A nanobody against a DUF2277 protein from Nocardia

The starting design is a nanobody that sits against a helical face of its target, a DUF2277 domain-containing protein from Nocardia.

Target sequence: MGSNITLLRGLEPRATDQEIFAAAQEYVRKVGGLTGLSYVTKPAFDKAVAAVAEATTTLLAELPDHPIAATAEPPLRRSGDLV

Starting nanobody: QVQLVESGGGLVQAGDSLRLSCAASGRTDGVRTRAWFRQAPGKEREFVAAILWFLGSTYYADSVRGRFTISKDNAKNTVNLRMNSLKSEDTAIYYCAAGRSFSPDKAPDPDSMAYWGQGTQVTVSS

All structures and outcomes here are computed predictions, and none has been measured. Residues are numbered sequentially along each chain, without an antibody numbering scheme.

In CDR1, the G30 backbone hydrogen-bonds to target D17, while R32 forms salt bridges with target D17 and E54, touches F21 and hydrogen-bonds to T57. In CDR2, F54 rests against target D17, Q18 and F21, and L55 against F21, Q25, D46 and V49. The nanobody's L52 also touches target D46, which takes hydrogen bonds from S57 and Y59. In CDR3, R100 pairs with target E54, and P104 and D105 meet target K47, the latter through a salt bridge.

Mutant 1. Changing R to Q at position 100 gives a large predicted loss. Glutamine has no charge to replace the salt bridge with target E54, and the model can no longer place the nanobody reliably. The starting pose seems to depend on that charge pair.

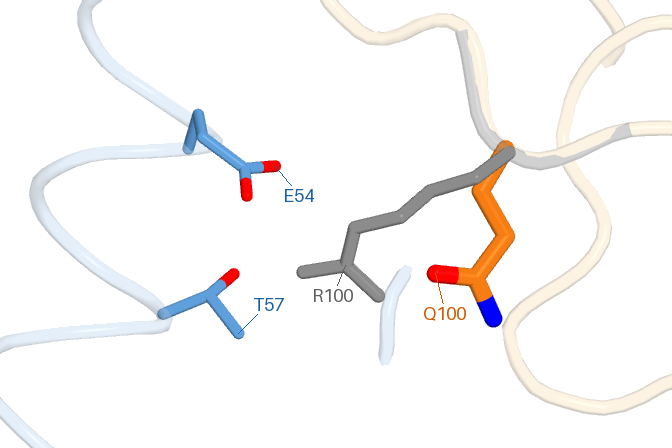
R to Q at position 100, overlaid on the earlier pose near target E54 and T57, with the old side chain gray, the new one orange and target residues blue. The close-ups each come from a single predicted structure, whose polar contacts are dashed; some don't hold up in repeat predictions, and the text doesn't count them.

Mutant 2. With R to E at position 32, the nanobody is less likely to bind, by the model. No dependable pose emerges. An acid now replaces the arginine that bridged target D17 and E54, plausibly turning attraction into repulsion.

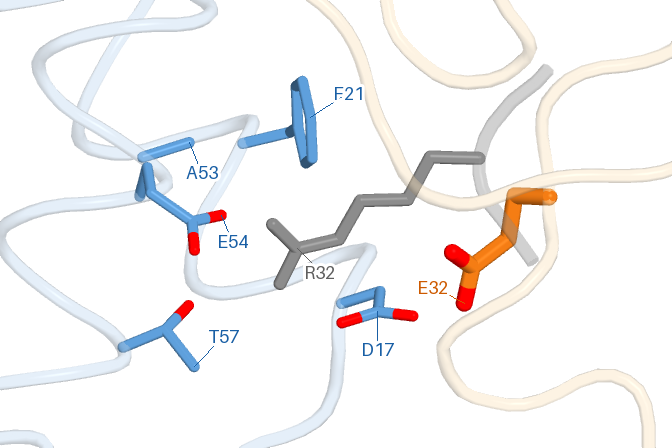
R to E at position 32, overlaid on the earlier pose near target D17, F21 and E54.

Mutant 3. This mutant combines R to Y at position 32, L to K at 55 and R to Y at 100, and the predicted effect is strongly negative. Both arginines that paired with target acids are gone, and a charge replaces the leucine beside target F21 and V49. The placement becomes uncertain, and any of these changes could contribute.

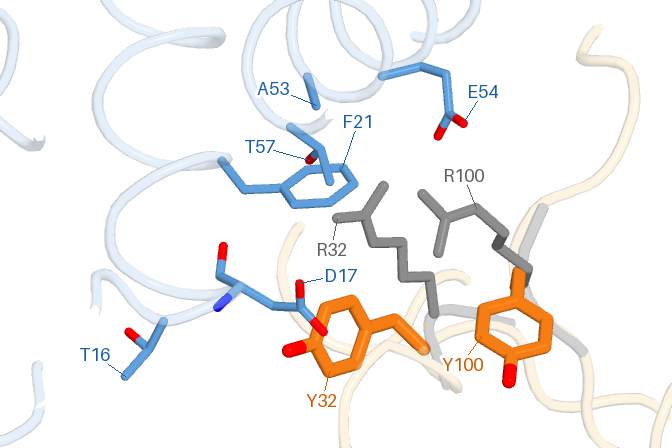
R to Y at positions 32 and 100, overlaid on the earlier pose near target D17, F21 and E54.

Mutant 4. R to H at position 100 makes binding far less likely, by the model, and leaves the pose unresolved. Histidine is shorter than arginine and mostly neutral, so it is probably a poor partner for target E54. The starting design remains the best design so far.

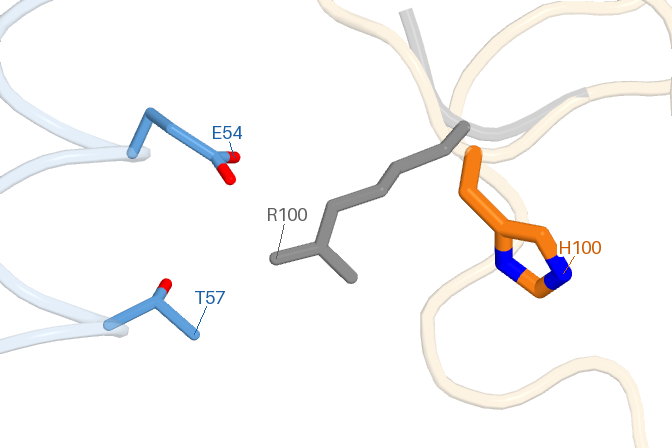
R to H at position 100, overlaid on the earlier pose near target E54 and T57.

Mutant 5. L to I at position 55 and P to M at 108 bring a predicted gain, and both are carried forward. I55 touches target F21 and F45, while position 108 makes no lasting contact before or after. Elsewhere, R32 gives up target F21, E54 and T57 but holds D17. In CDR3, S101 gains a hydrogen bond to target E54, and F102 settles against target D17 and A50. The benefit may lie in this rearrangement, though neither change can be credited alone.

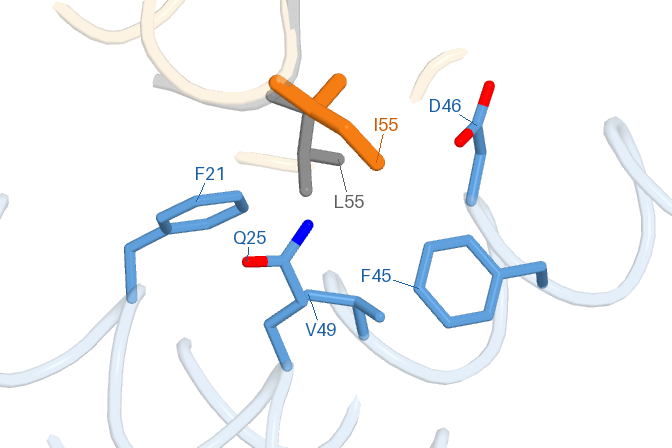
L to I at position 55, with target F21, Q25, F45, D46 and V49.

Mutant 6. Pairing F to L at position 54 with P to A at 104 produces a large predicted loss. L54 still reaches target D17, Q18 and F21, but A104 drops the proline's contacts with target D46 and K47. G30, L52 and I55 also lose contacts. Either the smaller side chain at 54 or the missing proline could be loosening the fit.

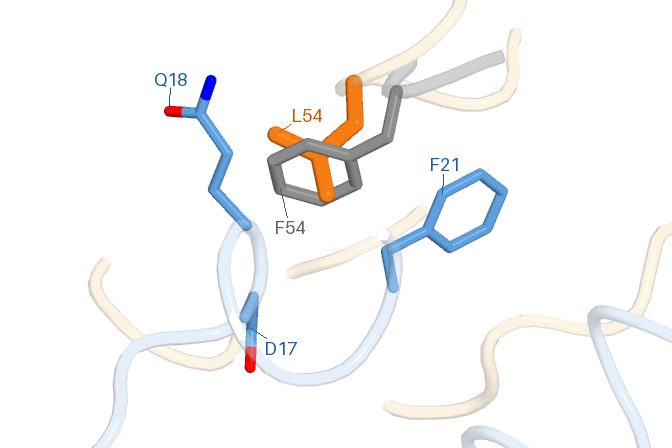
F to L at position 54, with target D17, Q18 and F21.

Mutant 7. For R to V at position 32 with P to N at 104, the predicted effect is strongly negative. Valine cannot form a salt bridge with target D17, and the proline against target D46 and K47 is gone too. The model offers no trustworthy pose that could separate these effects.

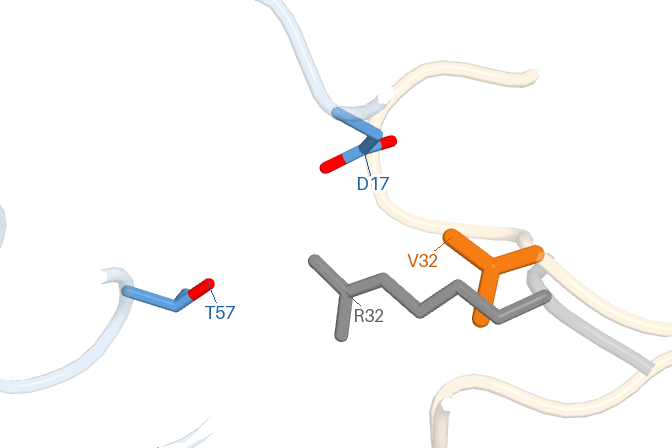
R to V at position 32, with target D17 and T57.

Mutant 8. R to H at position 32 and Y to I at 59 leave the nanobody much less likely to bind, by the model. Its position is again uncertain. Histidine probably weakens the pairing with target D17, and isoleucine lacks the hydroxyl that bonded to target D46.

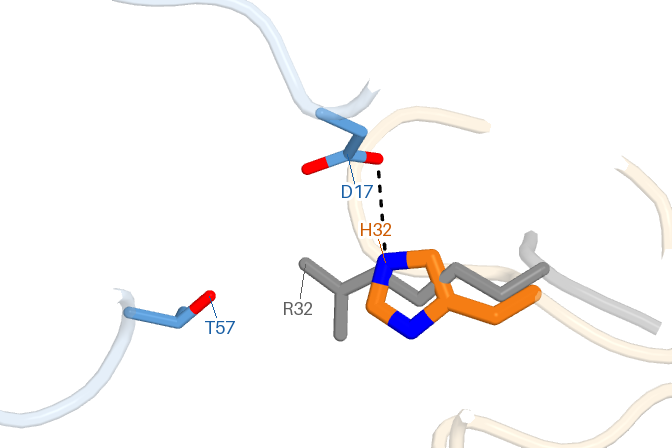
R to H at position 32, with target D17 and T57.

Mutant 9. R to M at position 34, R to K at 100 and S to L at 103 together give a predicted gain and become part of the best design so far. S103 only grazed target A50 and E54, whereas L103 lies against A50, A51 and E54. Alanines offer an exposed nonpolar surface that should suit leucine, although this change is not tested alone. Positions 34 and 100 have no stable contact before or after, so R100 had already left its salt bridge. I55 gains contact with target D46, while L52 and Y59 lose it and G30 loses its bond to target D17.

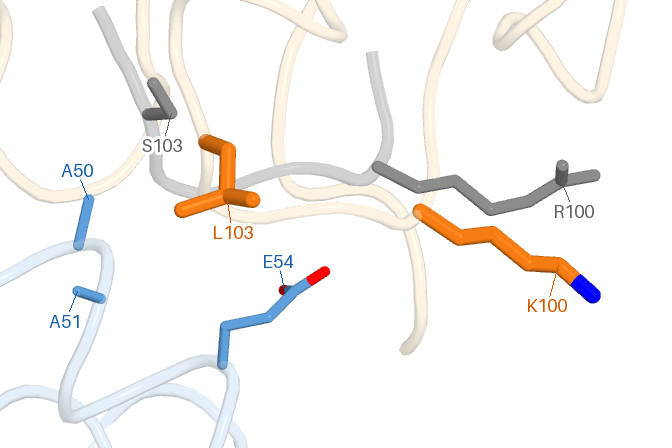
S to L at position 103 and R to K at 100, with target A50, A51 and E54.

Mutant 10. A large predicted loss follows F to I at position 54 with I to L at 55. I54 keeps target D17 and F21 but misses Q18, and L55 keeps target F21 and D46 but misses F45 and V49. As in mutant 6, an aliphatic side chain may cover this patch less well than an aromatic ring, though both mutants carry a second change.

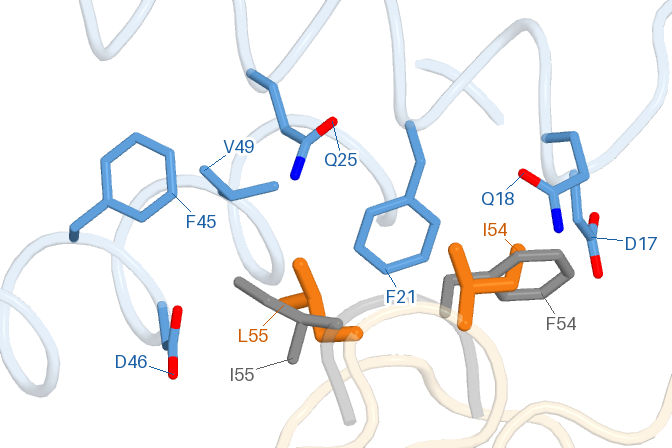
F to I at position 54 and I to L at 55, with target D17, Q18, F21, F45, D46 and V49.

Mutant 11. The predicted effect of I to L at position 55 with S to R at 101 is negative. R101 replaces the serine's hydrogen bond to target E54 with a salt bridge, but L55 lets go of target F45 and R32 fits less closely against target D17. A new charge pair does not guarantee a better interface, perhaps because a bulky side chain disturbs its neighbours.

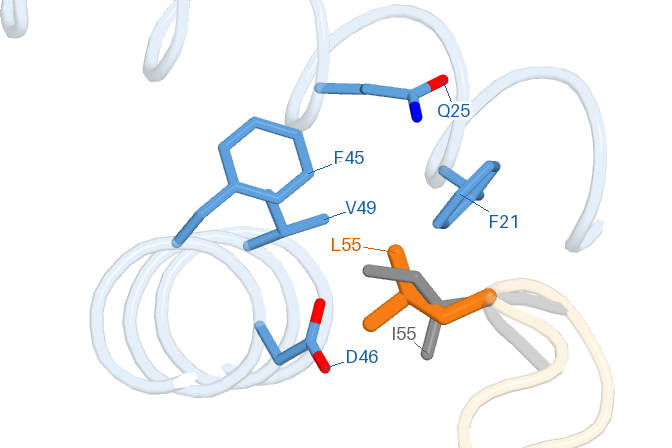
I to L at position 55, with target F21, F45, D46 and V49.

Mutant 12. R to H at position 32, S to A at 101 and L to F at 103 add up to a predicted loss. H32 touches target F21 and hydrogen-bonds to D17, without the salt bridge. A101, F103 and the F102 backbone all lose their links to target E54, and F102 also leaves target D17. G30, L52 and Y59 recover their earlier contacts, which apparently cannot make up for the weaker hold on these two acids.

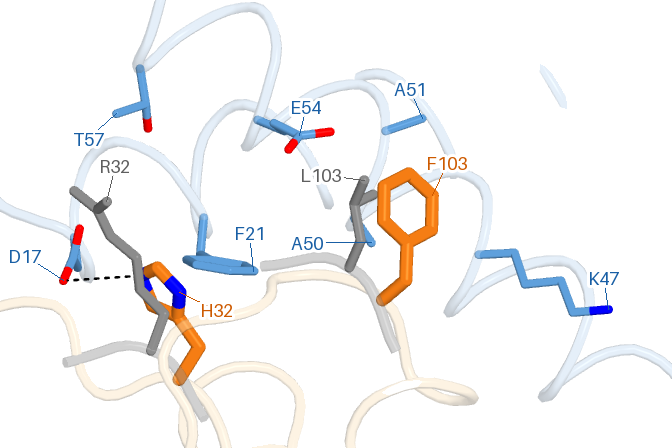
R to H at position 32 and L to F at 103, with target D17, F21, A50, A51 and E54.

Mutant 13. With P to A at position 104 alone, the nanobody is more likely to bind, by the model, and the change is kept. By now the proline only brushes target A50, and alanine makes no consistent contact. G30 regains its backbone bond to target D17, perhaps because a freer loop lets the nanobody settle. This casts suspicion on position 54 in mutant 6, although the proline had more contacts to lose then.

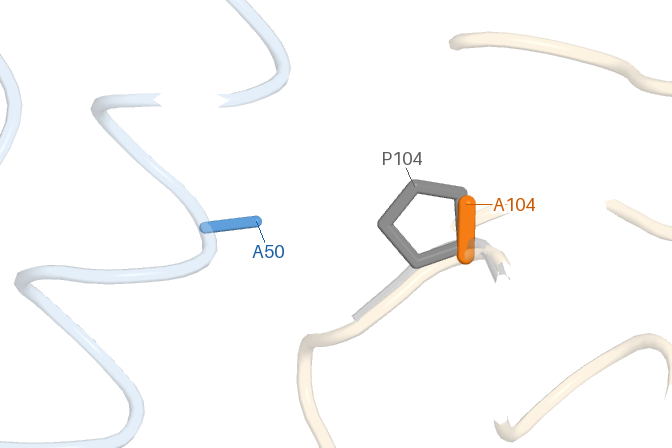
P to A at position 104, with target A50.

Mutant 14. T to S at position 33 and I to L at 55 yield a predicted gain, and both enter the best design so far. Position 33 has no regular contact either way, and L55 meets target F21, D46 and V49 just as I55 did. The contacts do not explain the gain. It does suggest that the partner changes, more than leucine itself, were the trouble in mutants 10 and 11.

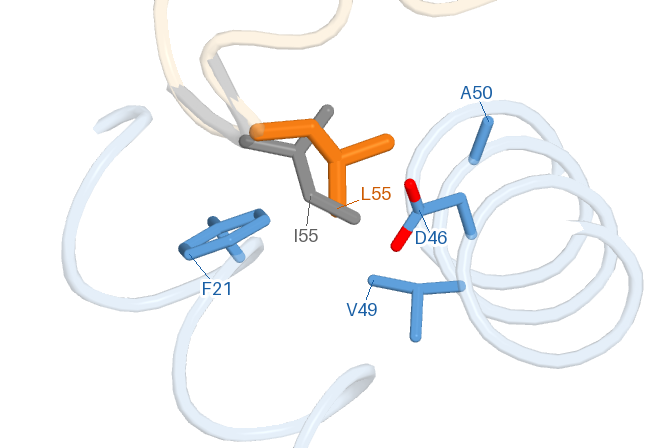
I to L at position 55, with target F21, D46, V49 and A50.

Mutant 15. L to F at position 55 with F to V at 102 makes the design far less likely to bind, by the model, and no reliable pose is found. A ring may crowd the space by target F21, D46 and V49. Valine is probably too small to span target D17, A50 and A53 as F102 did. Either could account for the result.

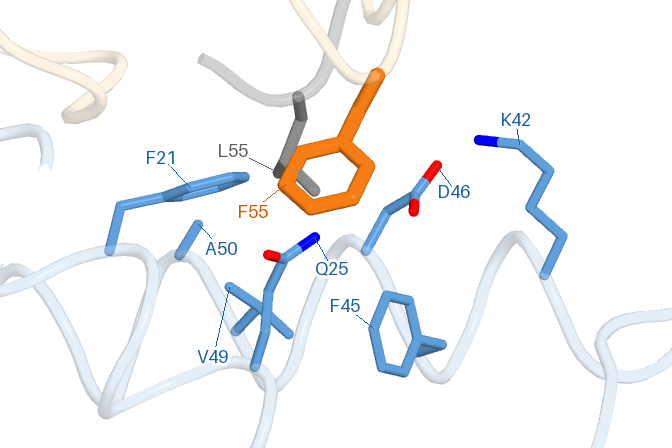
L to F at position 55, with target F21, F45, D46 and V49.

Mutant 16. L to R at position 55 and S to R at 57 have a negative predicted effect. R55 touches target F21 and F45, hydrogen-bonds to Q25 and forms a salt bridge with D46, but leaves V49 and comes near the like charge of K42. R57 trades the serine's hydrogen bond to target D46 for contact with P43, and F102 gains target F21. The repulsion and the lost interactions may outweigh these additions.

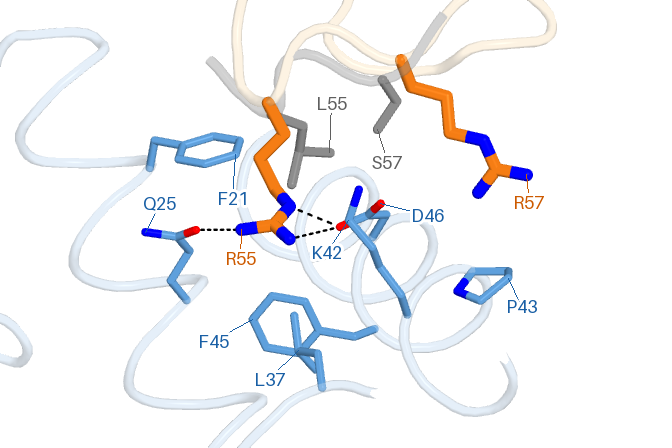
L to R at position 55 and S to R at 57, with target F21, Q25, K42, P43 and D46.

The best design overall is mutant 14, a large predicted gain over the start, with a confidently modelled interface. It carries S33, M34, K100, L103, A104 and M108, and position 55 is back to leucine.

Final nanobody: QVQLVESGGGLVQAGDSLRLSCAASGRTDGVRSMAWFRQAPGKEREFVAAILWFLGSTYYADSVRGRFTISKDNAKNTVNLRMNSLKSEDTAIYYCAAGKSFLADKAMDPDSMAYWGQGTQVTVSS

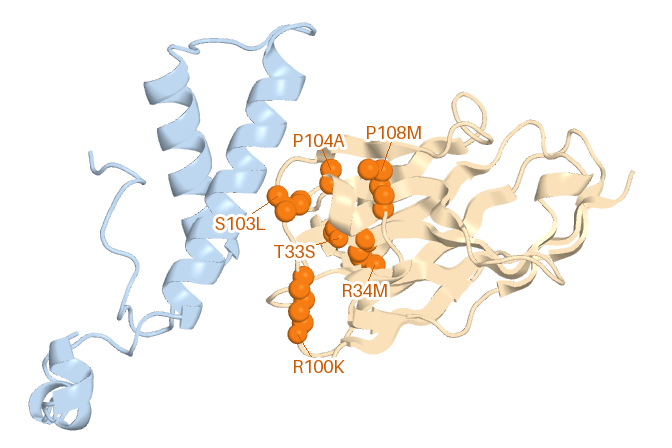
The final complex, with the target pale blue, the nanobody pale orange and the side chains that differ from the start as orange spheres.

The predictions favor a binder that gives the target's acids polar partners and covers the nonpolar surface between them. Target D17 is met by arginine at position 32 and the G30 backbone, target D46 by serine at 57, and target E54 by serine at 101 and the F102 backbone. For shape, they favor phenylalanine at 54 against target Q18 and F21, leucine or isoleucine at 55 against F21 and V49, phenylalanine at 102 over A50 and A53, and leucine at 103 by A50 and E54. Alanine is preferred at 104 once the proline there has little contact.

The predictions argue against an acid at position 32, and against removing the charge at 100 while it is paired with target E54. With less certainty, because the changes came in combination, they also disfavor other replacements for R32, smaller side chains at 54 or 102, charged or aromatic ones at 55, and arginine in place of the serines at 57 and 101.